# Mutating a minibinder against a ferric uptake regulator

The target is a Fur family ferric uptake regulator from Chloroflexota, possibly a single domain of it. The binder is a helical protein of 80 residues.

Target sequence: MPESEQWLELLEEKGCRITEPRRTIVDLMVHSDNALSPIDLFDKARASFPKMGLVTVYRTLEILNQLGLVERVHQKGGCHMYLRAANGHEHIMLCTRCGQAAYFHGDDLGALIHKINSESGFLIQEHWLQLHGLCKNCQ

Starting binder: RRYRRAKRALREMAEEYGLDPKKVEPFFKFLAKLYENNNLTEDQFEYLVEFFADFLEDDEYDPEEFERLLESFIADLLSR

Predicted structure:
Amino acid sequence: MPESEQWLELLEEKGCRITEPRRTIVDLMVHSDNALSPIDLFDKARASFPKMGLVTVYRTLEILNQLGLVERVHQKGGCHMYLRAANGHEHIMLCTRCGQAAYFHGDDLGALIHKINSESGFLIQEHWLQLHGLCKNCQ
Amino acid sequence: RRYRRAKRALREMAEEYGLDPKKVEPFFKFLAKLYENNNLTEDQFEYLVEFFADFLEDDEYDPEEFERLLESFIADLLSR
Repeated sequence: MPESEQWLELLEEKGCRITEPRRTIVDLMVHSDNALSPIDLFDKARASFPKMGLVTVYRTLEILNQLGLVERVHQKGGCHMYLRAANGHEHIMLCTRCGQAAYFHGDDLGALIHKINSESGFLIQEHWLQLHGLCKNCQ
Repeated sequence: RRYRRAKRALREMAEEYGLDPKKVEPFFKFLAKLYENNNLTEDQFEYLVEFFADFLEDDEYDPEEFERLLESFIADLLSR
């Protein structure tokens, strides 16, 4: 099932009506290569859906964040930016200058987590890794 | 002149959404004050108008939700 439809199913299960504006927002967030501010998302969405509402964008992003489907990140300067949450073994790299996002598999972290378990006596059950830096173009 | 353009934009938006202009007047005064106090650009003010117009269409709003979304929106707007 396409990831957009998976998100829409989760929204419907939580009691949200599936409207054309929300489909538009979901499609954009699933396929974006960059973290987007809500205002940037609004501008992109109204290109294909001119009646898009700005509060609708903010509400939808808040719900998607509560469901764990998008992650909120802060850019220096106080902007709220959103991107597709990492799934499975993905981890996020974010360019702090332009908002370019990339995802990578963290299979290499297994050895580190095993070492930490052995040294600490903890049973590590989950981890979150988000890397902030500069993409190739912003260096 | 920015005030006049903003007032025209609010009136046009109220007519587009079928809203009573008298119903939006208190919000217009608030928006104009926010515009002047923050020295907003015309584009920034147009986004502000869009946000409030969208919200005024929603008769079943939650005050806590509105305040939270407005704070996020204003922060984003002023950082542009």

The target site has a hydrophobic centre of Ile39, Phe42, Leu54, Val55 and Tyr58, bordered by charged residues including Asp40, Arg46, Arg59 and Glu62. The binder faces it with helices 3 and 4.

All structures and effects on binding here are computed, not measured. Each trial mutates the parent sequence, meaning the best design so far.

## Trial 1: S72F

The S72F variant's predicted affinity for the target is higher than that of the parent sequence. In helix 4, binder Ser72 touches only target Tyr58, whereas phenylalanine also reaches target Arg72 and His80, plausibly burying more surface. Elsewhere, binder Glu60 gains a salt bridge to target Arg17, and binder Asp76 and Ser79 settle against target His80 and Cys79, respectively. S72F is carried forward.

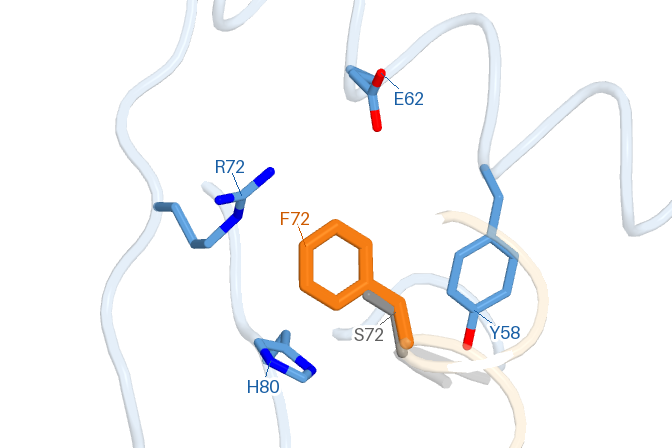
S72F beside target Tyr58, Glu62, Arg72 and His80, with the old side chain gray, the new one orange and target residues blue. The close-ups each come from a single predicted structure, whose polar contacts are dashed; the text follows the consensus of the predictions, so the two can differ.

## Trial 2: L19A, F72M, D76E

After L19A, F72M and D76E, modelled binding improves. Binder loop position 19 makes no lasting target contact either way, and Met72 keeps only the contact with target Tyr58. In helix 4, Asp76 hydrogen-bonds to target Tyr58 and His80. The longer Glu76 keeps the Tyr58 bond but trades His80 for hydrogen bonds to target Ser37 and the Ile39 backbone, resting against Pro38 and Ile39. That reach may explain the gain, although no mutation is isolated here. All three are carried forward.

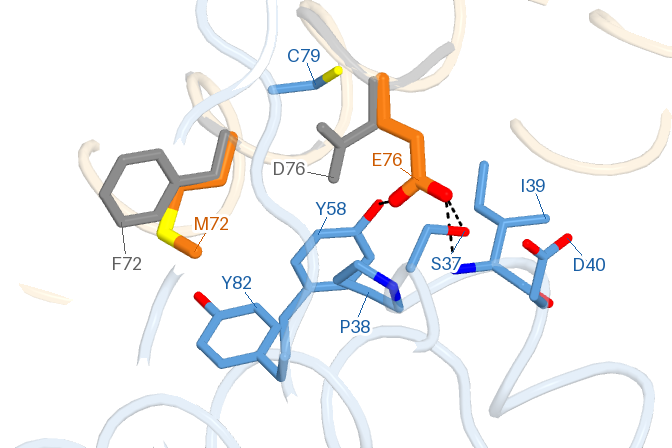
D76E and F72M near target Ser37, Pro38, Ile39 and Tyr58.

## Trial 3: D54L, D58W, E60K

The set D54L, D58W and E60K is predicted to underperform the parent sequence by a wide margin, and the variant cannot be placed reliably on the target. In the parent sequence, Asp54 of helix 3 hydrogen-bonds to the backbone of target Leu54, Val55 and Thr56. Binder loop residue Asp58 pairs with target Arg59, and its neighbour Glu60 with target Arg17, Arg22 and Arg59. Removing these carboxylates probably undoes both the backbone bonds and the charge pairing. The set is dropped.

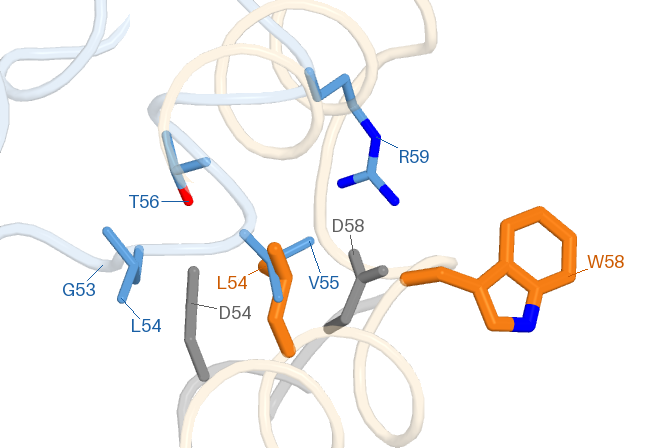
D54L and D58W laid onto the earlier design's pose, near target Gly53 to Thr56 and Arg59.

## Trial 4: E60Q, F73L, A75T

With E60Q, F73L and A75T, the computed binding outlook is strongly negative. Neutral Gln60 loses the binder's salt bridges at that position and only grazes target Arg59. In helix 4, Leu73 meets target Ile39, Leu54 and Tyr58 as Phe73 does, while Thr75 adds a contact with target Gly78. Lost charge and a smaller central side chain could both contribute. The parent sequence stands.

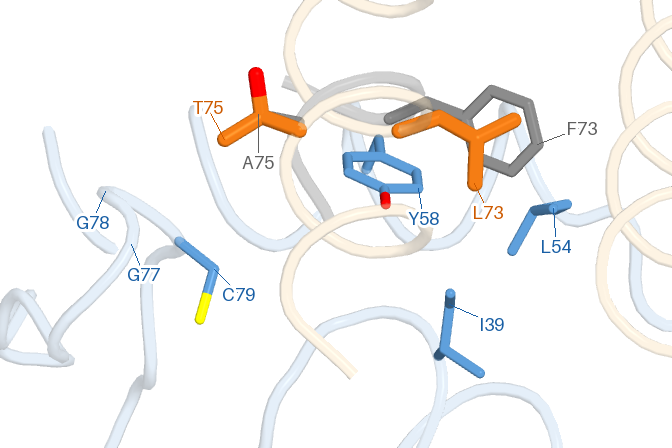
F73L and A75T near target Ile39, Leu54, Tyr58 and Gly78.

## Trial 5: E76K

Swapping in E76K is expected to leave a far weaker binder, with no dependable bound arrangement. Binder Glu76 can accept hydrogen bonds from target Ser37, Tyr58 and the Ile39 backbone. Lysine's positively charged tip only donates them, so it probably cannot fill this role. Glu76 stays.

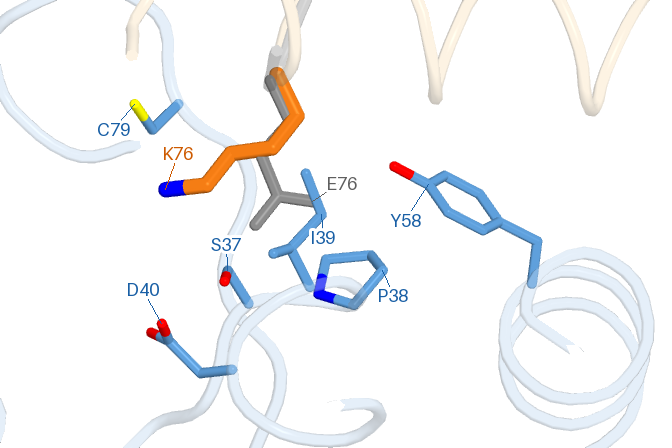
E76K near target Ser37, Pro38, Ile39 and Tyr58.

## Trial 6: E50P, L69Q, F73K

The variant carrying E50P, L69Q and F73K has far lower predicted affinity than the parent sequence, and its position on the target is uncertain. Before mutation, binder Glu50 forms a salt bridge with target Arg46, binder Leu69 lies against target Tyr58 and Arg59, and binder Phe73 covers the hydrophobic centre. Proline may distort helix 3, while glutamine and lysine make helix 4's nonpolar face polar. These effects cannot be separated, and none of the mutations is kept.

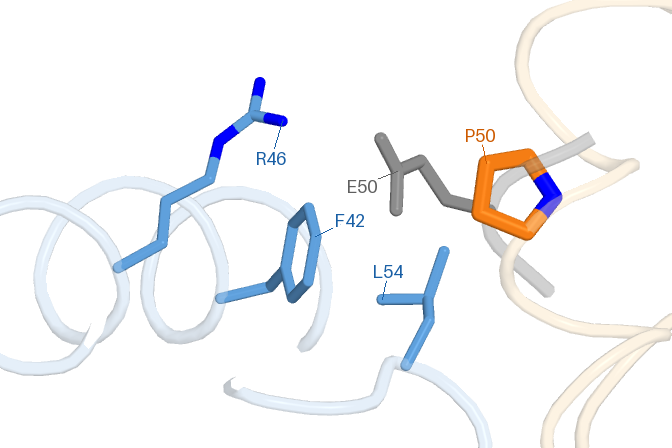
E50P laid onto the earlier design's pose, near target Phe42, Arg46 and Leu54.

## Trial 7: R5E, T41N, D54E

After R5E, T41N and D54E, modelled binding deteriorates sharply. Binder positions 5, in helix 1, and 41, in a loop, have no persistent target contacts before or after. Glu54 retains aspartate's hydrogen bonds, yet binder Glu60 loses its salt bridges to target Arg22 and Arg59. The extra methylene may shift the binder and its acidic loop, though indirect effects of the other mutations remain possible. The set is discarded.

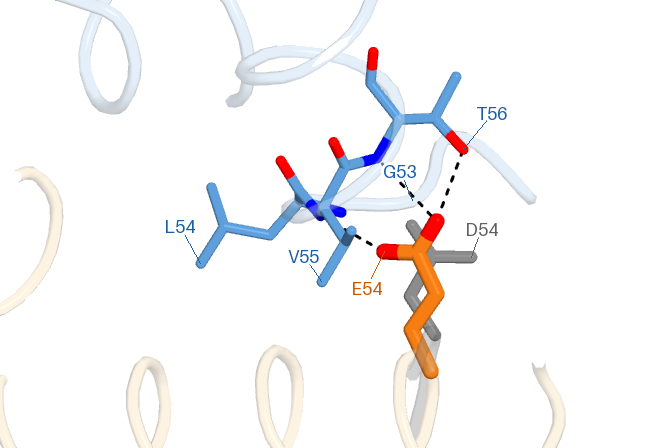
D54E beside target Gly53, Leu54, Val55 and Thr56.

## Trial 8: F73V

F73V falls far short of the parent sequence in the prediction. Valine still touches target Leu54 and Tyr58 but no longer reaches Ile39, which binder Leu77 now contacts. Binder Tyr47 and Phe51 also lose contact with target Leu54. The small, branched side chain seems to underfill the centre and loosen the packing around it. Phe73 stays.

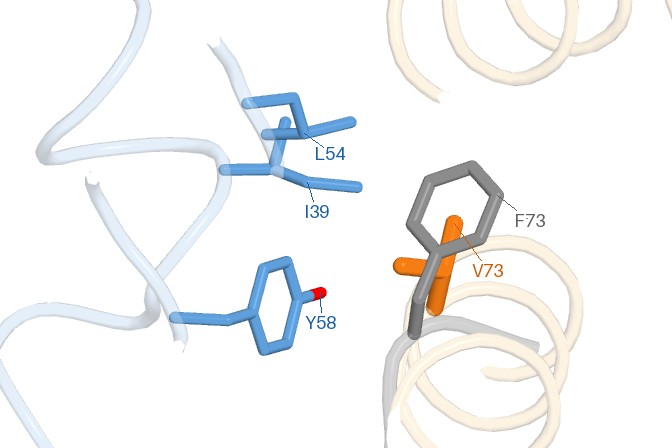
F73V among target Ile39, Leu54 and Tyr58.

## Trial 9: D54Q

For D54Q, the predicted binding outlook is strongly negative. Glutamine preserves the hydrogen bonds to target Leu54, Val55 and Thr56, but binder Tyr47 loses target Leu54, and binder Glu60 again loses target Arg22 and Arg59. Since the charged Glu54 variant shows the same loop losses, aspartate's short length probably matters, beyond any role of its charge. Asp54 is retained.

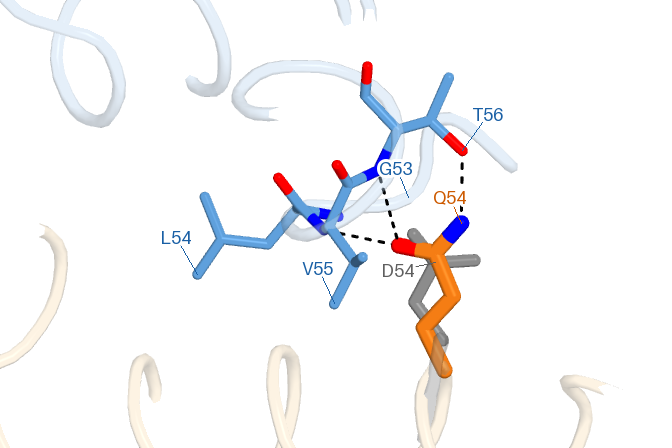
D54Q beside target Gly53, Leu54, Val55 and Thr56.

## Trial 10: E65K

Swapping in E65K is expected to leave an about equally good binder. Glu65, in helix 4, forms a salt bridge with target Arg59, whereas lysine finds no stable partner. Binder Phe66 gains a contact with target Val55. The lost bridge may be dispensable because binder Asp58 and Glu60 also engage that arginine. With no clear gain, the parent sequence is unchanged.

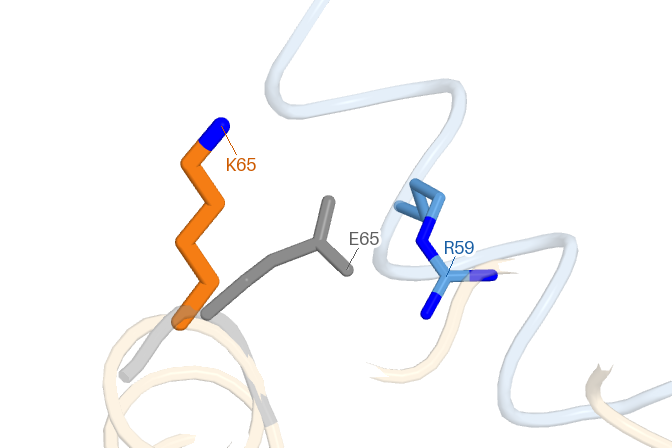
E65K near target Arg59.

## Trial 11: E76Q

The E76Q variant's computed affinity is lower than that of the parent sequence. Glutamine rests against target Ser37, Ile39 and Cys79 but makes none of glutamate's hydrogen bonds. The side chains are similar in size, which points to the carboxylate as the useful feature. E76Q is not kept.

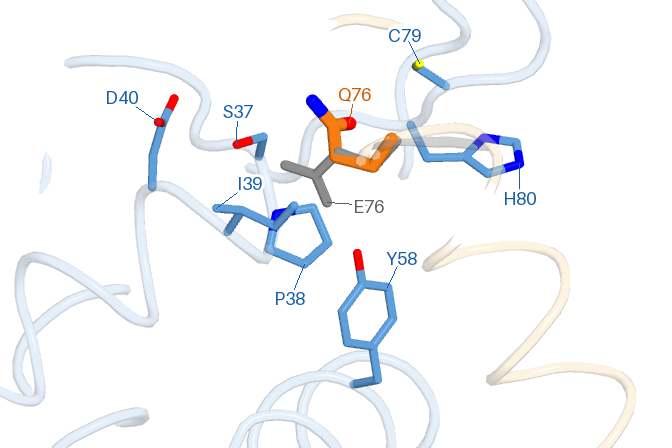
E76Q near target Ser37, Ile39, Tyr58 and Cys79.

## Trial 12: F73Y

After F73Y, predicted binding deteriorates greatly, and no trustworthy complex emerges. Tyrosine adds only a hydroxyl to the binder ring that sits among target Ile39, Leu54 and Tyr58. That spot may lack either room or a hydrogen-bond partner for it. Phe73 remains.

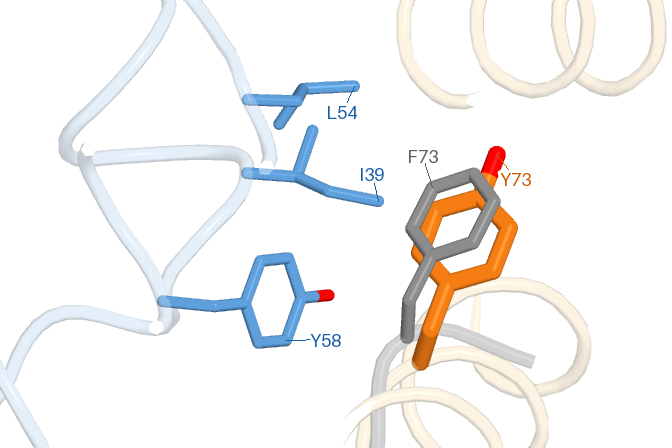
F73Y among target Ile39, Leu54 and Tyr58.

## Trial 13: E76R

E76R is computed to underperform the parent sequence severely. Arginine touches target Ser37, Ile39 and Cys79 and hydrogen-bonds to target Gln75, but gives up glutamate's bonds to Ser37, Tyr58 and the Ile39 backbone. As with lysine, a positive donor appears poorly matched to groups that suit an acceptor. The mutation is dropped.

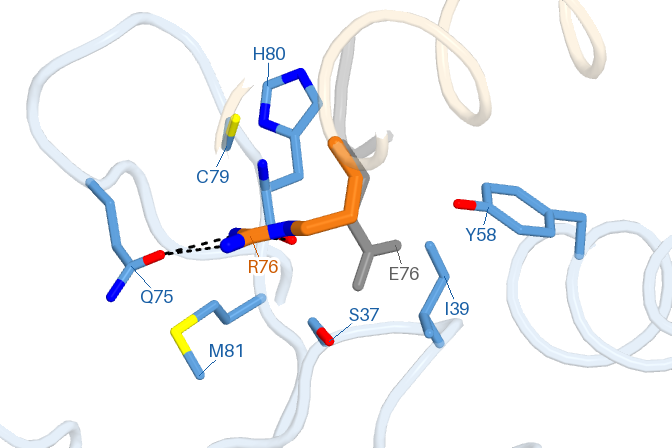
E76R near target Ser37, Ile39, Gln75 and Cys79.

## Trial 14: Y47A, E50L, F73L

With Y47A, E50L and F73L, the modelled binding outlook is strongly negative, and the binder's placement is unresolved. In helix 3 of the parent sequence, Tyr47 covers target Ile39, Phe42 and Leu54 and hydrogen-bonds to target Asp43. Alanine cannot span that surface, Leu50 cannot form a salt bridge with target Arg46, and Leu73 lacks the central ring. Any of these could contribute, and none is kept.

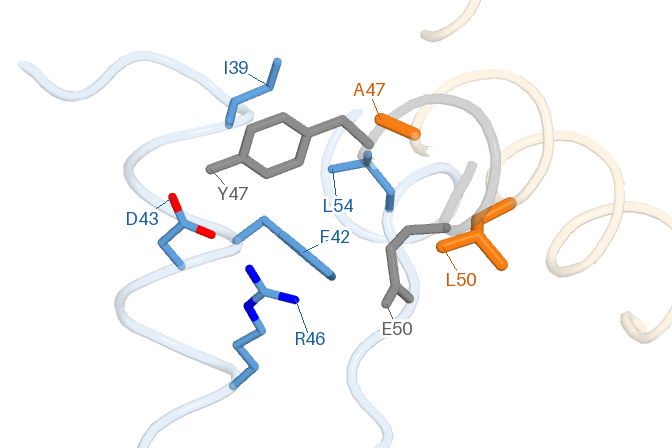
Y47A and E50L laid onto the earlier design's pose, near target Ile39, Phe42, Asp43 and Arg46.

## Trial 15: F51I

Swapping in F51I is expected to weaken binding. In helix 3, isoleucine contacts target Leu54 and Val55 just as phenylalanine does, so the local contacts do not explain the result. Binder Glu60 loses its salt bridge to target Arg22, perhaps reflecting a small shift in fit. Phe51 stays.

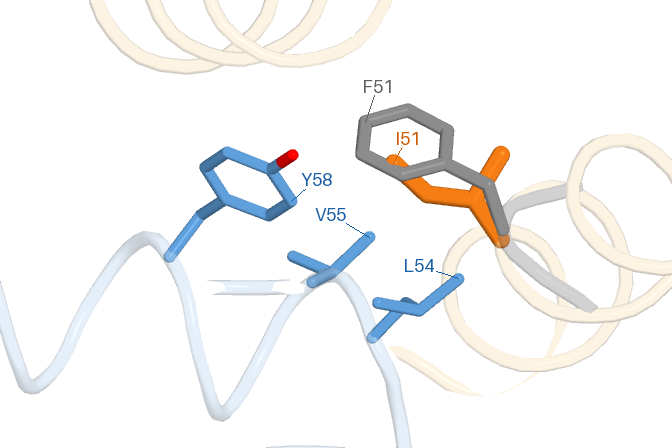
F51I near target Leu54, Val55 and Tyr58.

## Trial 16: S79A

The S79A variant's predicted affinity is about the same as that of the parent sequence. At the end of helix 4, serine and alanine each only brush target Cys79, suggesting that the hydroxyl contributes little. The mutation is not adopted.

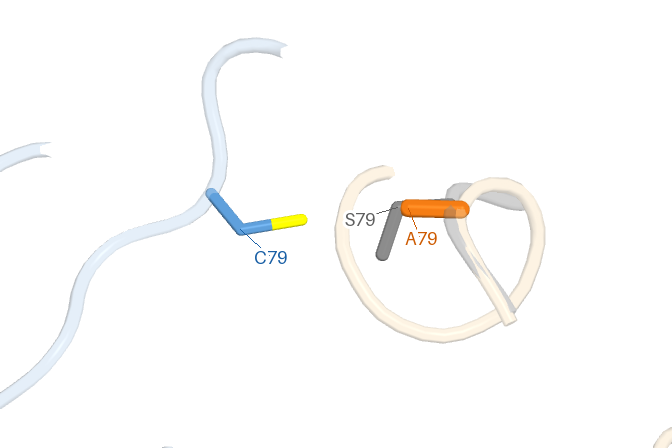
S79A beside target Cys79.

## The resulting design

The best design comes from trial 2. It differs from the start by L19A, S72M and D76E and is predicted to bind far better, with a confidently modelled interface.

Final binder: RRYRRAKRALREMAEEYGADPKKVEPFFKFLAKLYENNNLTEDQFEYLVEFFADFLEDDEYDPEEFERLLEMFIAELLSR

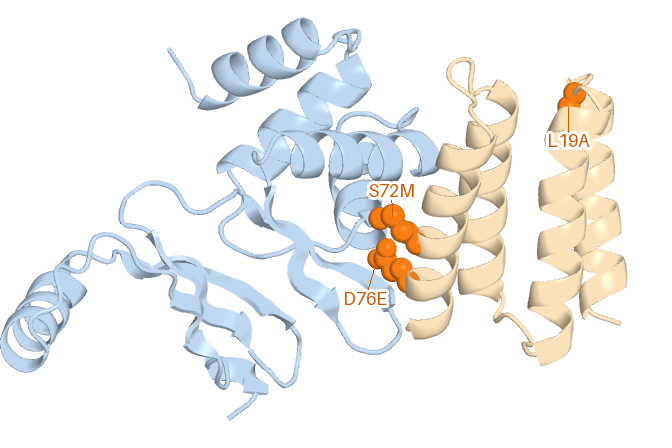
The final complex, with the target pale blue, the binder pale orange and the side chains that differ from the start as orange spheres.

## What this target wants

The predictions favor an aromatic core of binder Tyr47, Phe51 and Phe73 over target Ile39, Phe42, Leu54, Val55 and Tyr58. Phenylalanine is strongly preferred to valine or tyrosine at 73, and preferred to isoleucine at 51. Binder Tyr47, Glu50 and Leu69 look useful but are changed only alongside other positions.

Around that core, the predictions favor precisely placed carboxylates: a short Asp54 against the backbone of target Leu54 to Thr56, and a longer Glu76 reaching target Ser37, Ile39 and Tyr58. An acidic binder loop at 58 to 60 complements target Arg17, Arg22 and Arg59, though no trial isolates it. Binder positions 65 and 79 tolerate the mutations tried. The changes to avoid, by these predictions, are lengthening Asp54, neutralizing or reversing the charge of Glu76, and making the core smaller or more polar.